Nanobody variants against a Pseudomonas RNase A-like domain-containing protein

The surface covered by this nanobody consists of one face of a helix, where glutamates lie among hydrophobic side chains, and a neighbouring loop. It belongs to an RNase A-like domain-containing protein from Pseudomonas, of which the sequence below may be a single domain. All structures and binding effects described here are inferred by computation, not observed in experiments.

Target: MIEKHIGRTDAQLAQRLDAEPHIPAASTFPDRSTAELSAARALAANERRIEKFLAGKKEKTTIRHTFTQPVGTSLLNGRTDYLPASKVLLVLKKDQQKPMGYFLLTGFPEV

Starting nanobody: EVQLVESGGGVVQPGGSLRLSCVASRINFKPFVMAWYRQTPGNQRDWLATIYSFGVTNYADSVKGRFTVSRDNAKNTVYLQMNSLRPEDTALYYCRDLLRDYWGQGTLVTVSS

Predicted starting complex, target first:
Amino acid sequence: MIEKHIGRTDAQLAQRLDAEPHIPAASTFPDRSTAELSAARALAANERRIEKFLAGKKEKTTIRHTFTQPVGTSLLNGRTDYLPASKVLLVLKKDQQKPMGYFLLTGFPEV
Amino acid sequence: EVQLVESGGGVVQPGGSLRLSCVASRINFKPFVMAWYRQTPGNQRDWLATIYSFGVTNYADSVKGRFTVSRDNAKNTVYLQMNSLRPEDTALYYCRDLLRDYWGQGTLVTVSS
């Protein structure tokens, strides 16, 4: 869920990497407004990929978008410095009961 | 500032048909995804159908097989063809840009004998 990537403190990012030592990074959007705007812009920037995904057979897809300014913060596994993240990754899952035909399974900022 | 304007509503008998139109005010009509909703008094708006830029569609179970959404990108227009109309289809019908959350003013459909 995207919620675990909203408003996390530096300590919470470090705690996540301690609990899940095999993931490559822990990241967060600063707040819900930034997360929602970033997701909406990423979806709009990937409209043909999303439409092709909906027409195809895959149940999930990943889309990415790069912004001109940071949209969040990331701590890479094995590092102690917190990096600005200007990319967003979204995972979409098909659901015909949703008006969009999908929902966001997860989403987070990336370096 | 996008304006969406629905038209084509009216009074029709049960079993009849209507075609609704939704015209977008901007000449570059590339909203990623457009949808139709309807509303009866005292209730929330119900989703009916969705159409993407290149024609991928999704329908609510309640209208599947009876309603067809289509679009003409050159005219900045989305259509809803409604067939086999029933009295329970009586409602105010809206178009919506799903990503930008713009709504039209609505067009009234009344299905009555």
């Amino acid at each position: 869920m995207i919620e675990k990537h909203i408003g996390r403190t530096d300590a919470q990012l470090a705690q996540r990497l301690d609990a899940e030592p095999h993931i490559p990074a822990a990241s967060t959007f600063p707040d819900r407004s930034t997360a929602e705007l970033s997701a909406a812009r990423a979806l709009a920037a990937n409209e043909r990929r999303i439409e092709k995904f909906l027409a195809g057979k895959k149940e999930k897809t990943t889309i990415r978008h790069t912004f001109t300014q940071p949209v969040g913060t990331s701590l890479l596994n094995g590092r102690t410095d917190y990096l600005p993240a200007s990319k967003v990754l979204l995972v979409l899952k098909k659901d015909q009961q949703k008006p969009m035909g999908y929902f966001l399974l997860t989403g987070f900022p990336e370096v | 500032e996008v304006q969406l304007v629905e038209s084509g509503g009216g009074v029709v008998q049960p079993g009849g048909s209507l075609r609704l139109s939704c015209v977008a005010s901007r000449i570059n009509f590339k909203p990623f995804v457009m949808a139709w909703y309807r509303q009866t008094p005292g209730n929330q708006r119900d989703w009916l159908a969705t159409i993407y830029s290149f024609g991928v569609t999704n329908y609510a179970d309640s209208v599947k097989g009876r309603f067809t959404v289509s679009r003409d990108n050159a005219k900045n227009t989305v259509y809803l063809q409604m067939n086999s109309l029933r009295p329970e289809d009586t409602a105010l019908y809206y178009c919506r840009d799903l990503l930008r959350d713009y709504w039209g003013q609505g067009t009234l459909v009344t299905v009555s004998s």

Residues are numbered sequentially along each chain, without an antibody numbering scheme. In the starting model, the binder's CDR1 and much of its CDR2 face the target helix around E47, E51 and L54. Other CDR2 residues, CDR3 and framework W47 meet the target loop running from Q96 to G101. Every swap is in the binder, and each variant is built on and compared with the incumbent, the best design up to that point.

1. L98D/L99P is predicted to be very harmful, and no reliable complex emerges. In the incumbent, these CDR3 leucines lie against the target: L98 on P99 and M100, and L99 on L43, A44 and M100. Aspartate brings a charge to a nonpolar patch and proline restricts the backbone, so either could be responsible.

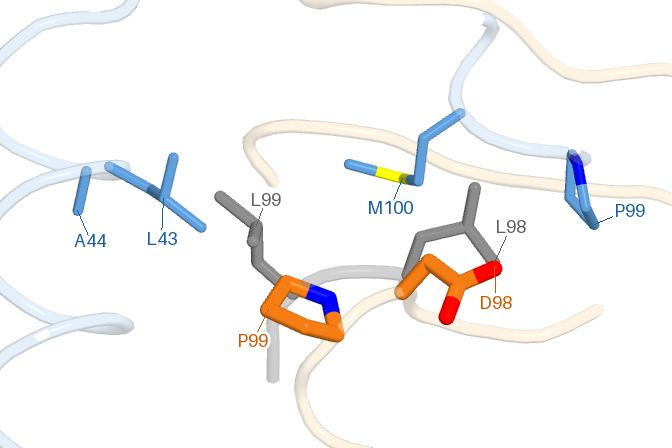
L98D/L99P near target L43, A44, P99 and M100, with old side chains in gray, new ones in orange and target residues in blue. Dashes in these pictures mark polar contacts in a single prediction; the text follows the consensus of the predictions, so the two can differ.

2. For Y52L/F54V, the prediction is again severe harm. Binder Y52 in CDR2 bridges helix and loop, resting on target E51, L54 and M100 and hydrogen bonding to the M100 backbone. Binder F54 lies over target R48 and E51. The smaller aliphatic replacements yield no convincing placement, perhaps because leucine offers neither a flat ring nor a polar group.

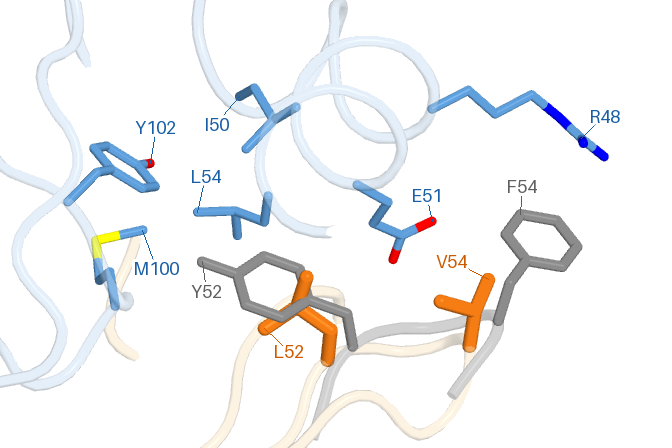
Y52L/F54V beside target R48, E51, L54 and M100.

3. Y52N/S53W/L98G is expected to be strongly harmful. The binder gives up the bridging ring at 52 and the leucine that covers target P99 and M100. It also gains a bulky indole at 53, where the backbone hydrogen bonds to target E51. The position of the nanobody becomes uncertain, and the three effects cannot be separated.

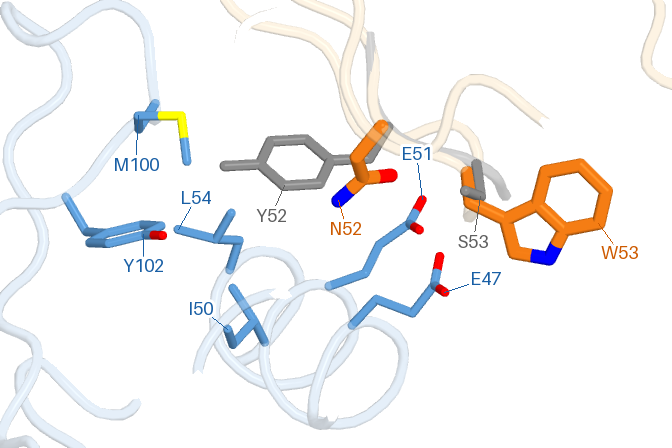
Y52N/S53W near target E51, L54 and M100, with the variant superimposed on the incumbent's pose.

4. F54W/V56R is predicted to be harmful, though less drastically. Both original CDR2 residues make backbone hydrogen bonds and side-chain contacts with target E51. Binder W54 instead leans on target E47, I50 and E51, while R56 touches target L54 and bonds to its backbone. Binder F32 picks up target A44, but V33 leaves M100, Y52 leaves E51, and G55 loses its bond to E51. The larger side chains apparently shift the nanobody, and the new contacts seem a poor exchange for the backbone bonds to the glutamate.

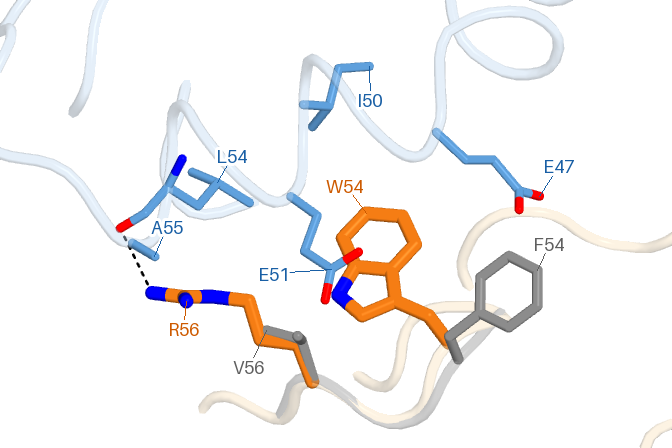
F54W/V56R beside target E47, I50, E51 and L54, with the old binder superimposed on the new pose.

5. A large harmful effect is predicted for K30N/L98K, which fails to settle into a dependable pose. Binder K30 in CDR1 only grazes target E47, whereas L98 sits against target P99 and M100. Putting a charged lysine on that hydrophobic pair is the likelier cause, although the swap is not tested alone.

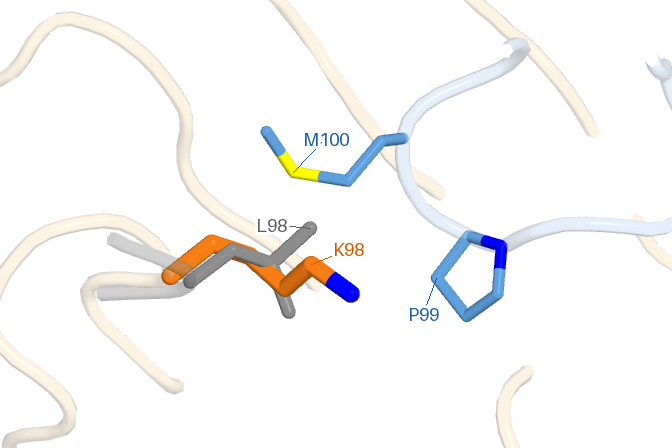
L98K beside target P99 and M100, with the variant placed in the incumbent's pose.

6. F32L/L98F is also predicted to be very harmful. Binder F32 in CDR1 rests on target E47 and I50. Both replacements remain hydrophobic, yet no trustworthy complex forms. Greasiness alone is evidently insufficient, and the rigid phenyl ring may fit target P99 and M100 less well than leucine does.

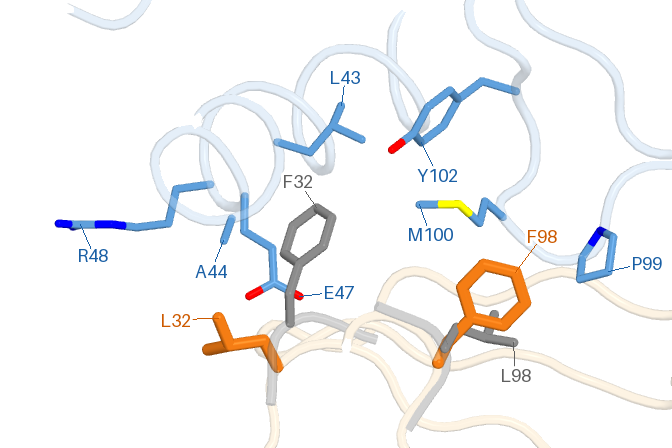
F32L/L98F among target E47, P99 and M100.

7. The pair Y52N/F54W is computed to be severely harmful, leaving the binding mode unresolved. Tryptophan at 54 still allows a defined complex in variant 4, which casts suspicion on the asparagine. Although polar, it is probably too short to replace the tyrosine across target E51, L54 and M100.

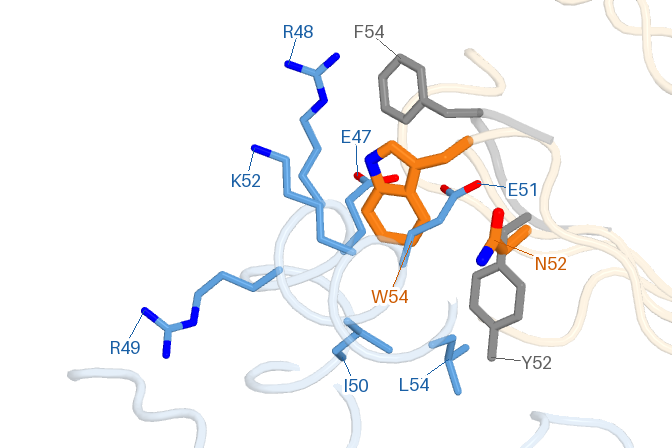
Y52N/F54W near target I50, E51 and L54, with the variant overlaid on the incumbent's pose.

8. With F32H/T50K, the predicted effect is strongly harmful, and the model finds no firm placement. Binder T50 in CDR2 touches target P99 and hydrogen bonds to its backbone. A long, charged lysine is unlikely to reproduce this close approach, though the more polar ring at 32, beside target E47 and I50, may contribute.

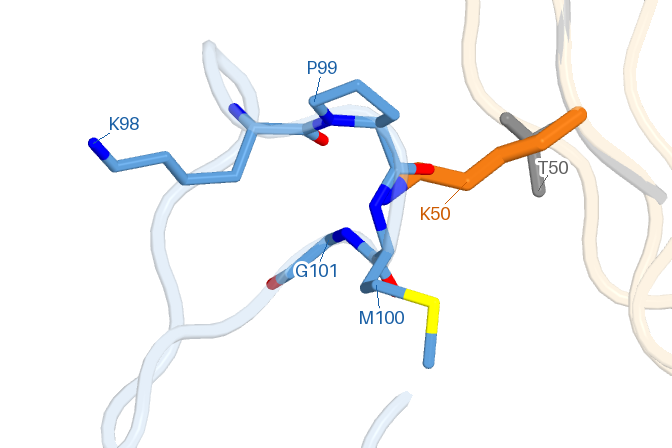
T50K beside target K98, P99, M100 and G101, with the variant set into the incumbent's pose.

9. G55H/L99M is predicted to be harmless, with no clear gain either, so the incumbent stays. Binder H55 only brushes target E51, where glycine makes a backbone hydrogen bond. Binder M99 keeps target L43 but lets go of A44 and M100, and F32 loses target I50. These particular contacts therefore appear dispensable.

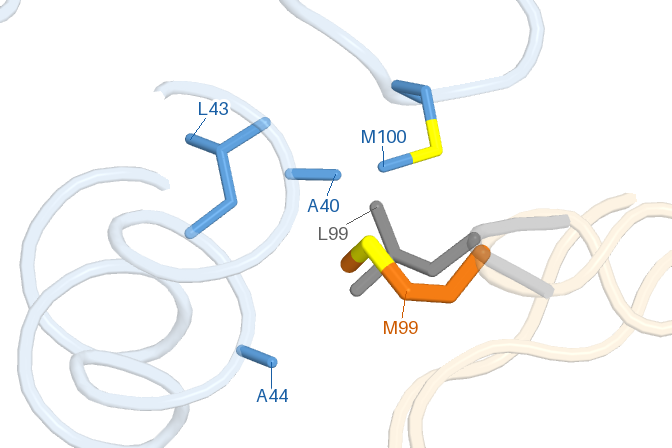
L99M near target L43, A44 and M100.

10. F32Q/S53G is predicted to be helpful and becomes the incumbent. Binder Q32 makes only slight contact with target E47, replacing the ring that covered E47 and I50, while G53 retains the backbone bond to target E51. Elsewhere, framework D61 gains a hydrogen bond to target Q97, and binder L99 leaves target L43. The nanobody may be settling closer to the loop, but the local contacts do not explain the gain or assign it to either swap.

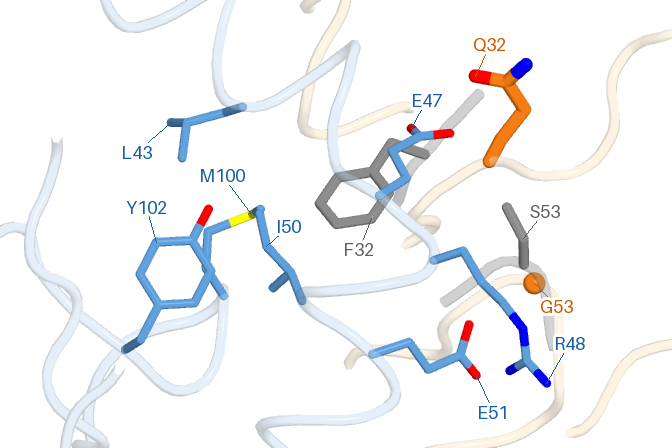
F32Q/S53G near target E47, I50 and E51.

11. Y52L/G55D is expected to be highly harmful and gives no credible pose. Leucine again removes the binder's ring and its hydrogen bond to target M100. In addition, aspartate puts a negative charge where the backbone of binder G55 bonds to target E51, inviting repulsion between carboxylates.

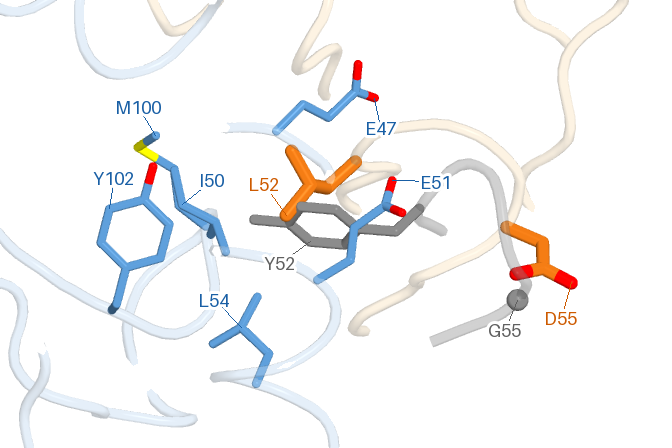
Y52L/G55D beside target E51, L54 and M100.

12. The triple swap F54H/V56R/N58D is predicted to be very harmful, with no well-defined complex. It alters two binder residues that grip target E51, together with N58, which hydrogen bonds to the backbones of target Q96 and K98. Aspartate cannot donate to backbone carbonyls as an amide can, and arginine at 56 also features in the unfavorable variant 4.

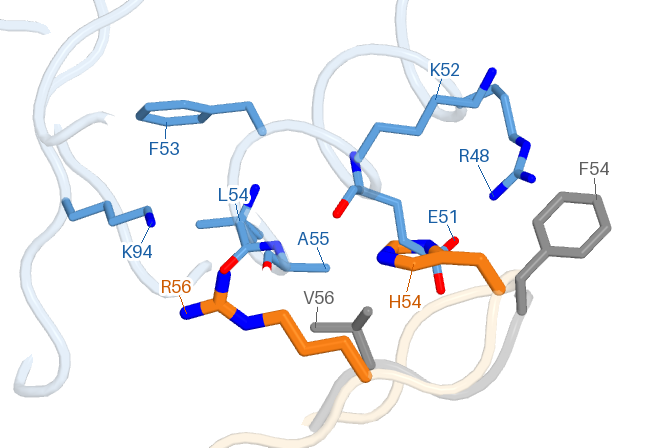
F54H/V56R near target E51, L54 and A55, with the variant superimposed on the incumbent's pose.

13. A helpful effect is predicted for Y52H/L99P, and both swaps are carried forward. Binder H52 preserves the contacts with target E51, L54 and M100, including the bond to the M100 backbone, suggesting that another polar aromatic ring can do this job. The new CDR3 proline has no persistent target contact, whereas leucine touched E47 and M100. Binder V56 gains target L54, and N58 no longer rests on Q96. The source of the gain is unclear, but tolerance of proline here points to L98D as the problem in variant 1.

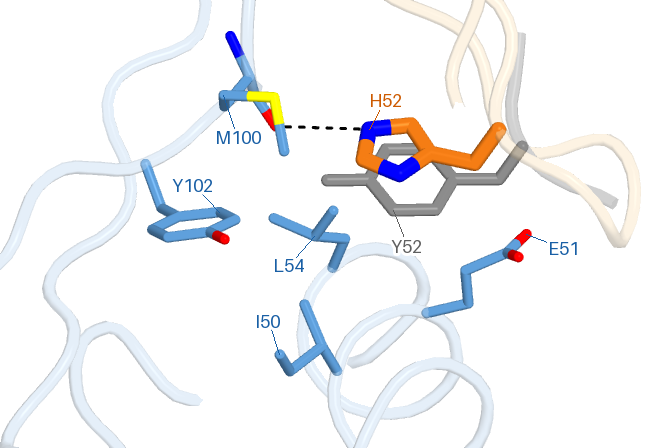
Y52H among target I50, E51, L54 and M100.

14. H52Y/F54G/N58F is predicted to be helpful and takes over as the incumbent. The restored tyrosine keeps the histidine's contacts and also reaches target I50. Binder G54 sheds the side-chain contacts with target R48 and E51 but keeps its backbone bond to E51. Binder F58 trades the asparagine's hydrogen bonds for broad contact with target Q96, P99, M100 and G101. Meanwhile, binder T50 stops leaning on target P99, G53 loses its bond to E51, and V56 leaves L54. Better coverage of the loop is a plausible explanation, although no swap is isolated.

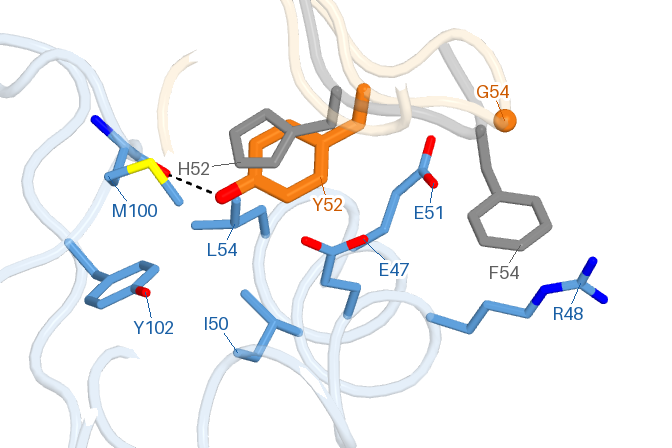
H52Y/F54G near target R48, I50, E51, L54 and M100.

15. For T50Y/V56N, the expected result is severe harm, and the nanobody has no assured position. Tyrosine is probably too large to bond to the backbone of target P99 as binder T50 does, echoing the lysine in variant 8. Asparagine also replaces the compact, nonpolar valine that lies against target E51.

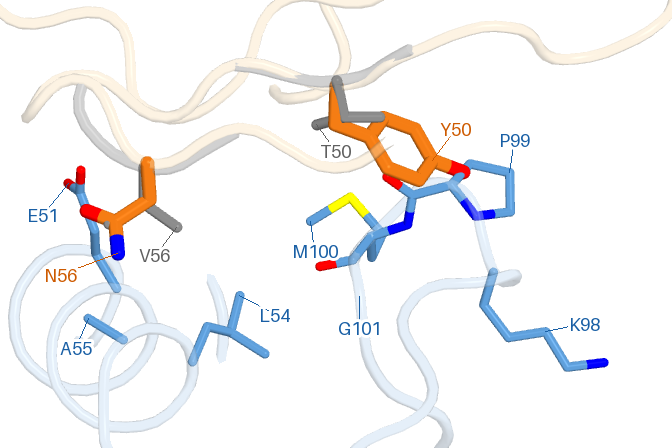
T50Y/V56N near target E51, L54, P99 and M100, with the variant overlaid on the incumbent's pose.

16. Y52L/F58Y is predicted to be strongly harmful, giving no reliable model of the complex. The added hydroxyl at binder position 58 could disturb the fit against target Q96, P99, M100 and G101. However, every variant with leucine at 52 fares this way, so loss of the bridging ring is the stronger suspect.

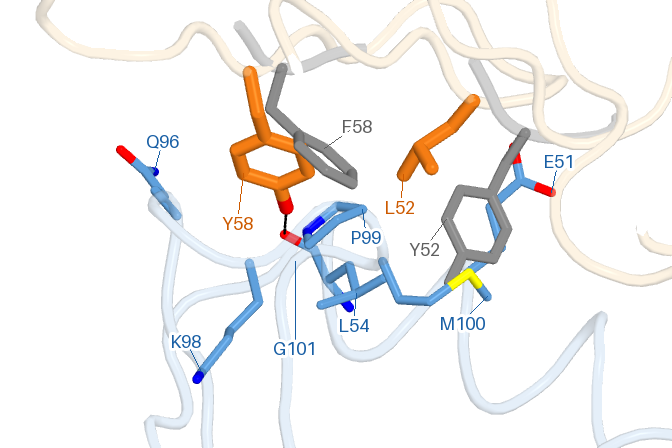
Y52L/F58Y among target E51, L54, Q96, P99 and M100.

The best design overall is variant 14, which differs from the start by F32Q/S53G/F54G/N58F/L99P. Its interface is modelled with confidence, and it is predicted to be far better than the starting nanobody.

Final nanobody: EVQLVESGGGVVQPGGSLRLSCVASRINFKPQVMAWYRQTPGNQRDWLATIYGGGVTFYADSVKGRFTVSRDNAKNTVYLQMNSLRPEDTALYYCRDLPRDYWGQGTLVTVSS

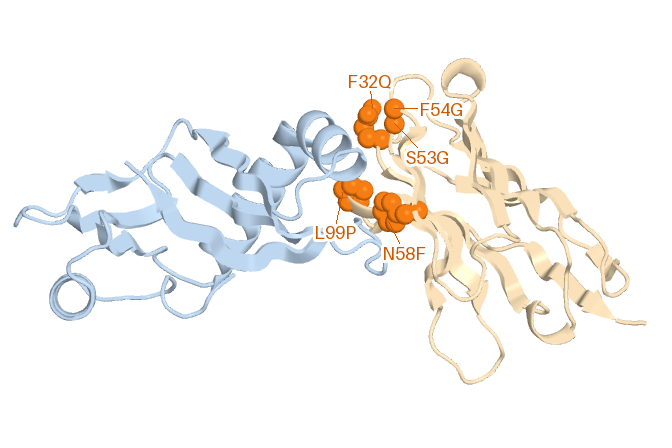
The whole final complex, with the target in pale blue, the binder in pale orange and side chains that differ from the start as orange spheres.

Against this target, the predictions favor a binder that holds helix and loop together, chiefly through CDR2. Binder position 52 calls for an aromatic ring able to hydrogen bond, tyrosine or histidine, spanning target E51, L54 and M100. The backbone of binder residues 54 to 56 engages target E51, with glycine sufficient at 54 and valine preferred at 56. On the loop side, the models favor a small hydroxyl-bearing residue at 50, phenylalanine at 58 and leucine at 98 around target P99 and M100. Binder V33 and W47 add nonpolar contact, while Y59 and D61 hydrogen bond to target Q97. Hydrophobic contact from binder positions 32 and 99 appears unnecessary.

The predictions argue against leucine or asparagine at 52, large side chains at 50, arginine or asparagine at 56, and charge or a changed shape at 98. Aspartate at 55 or 58 is also suspect. Because every variant combines swaps, these preferences are inferences, firmest at positions 52 and 98, where the pattern recurs most often.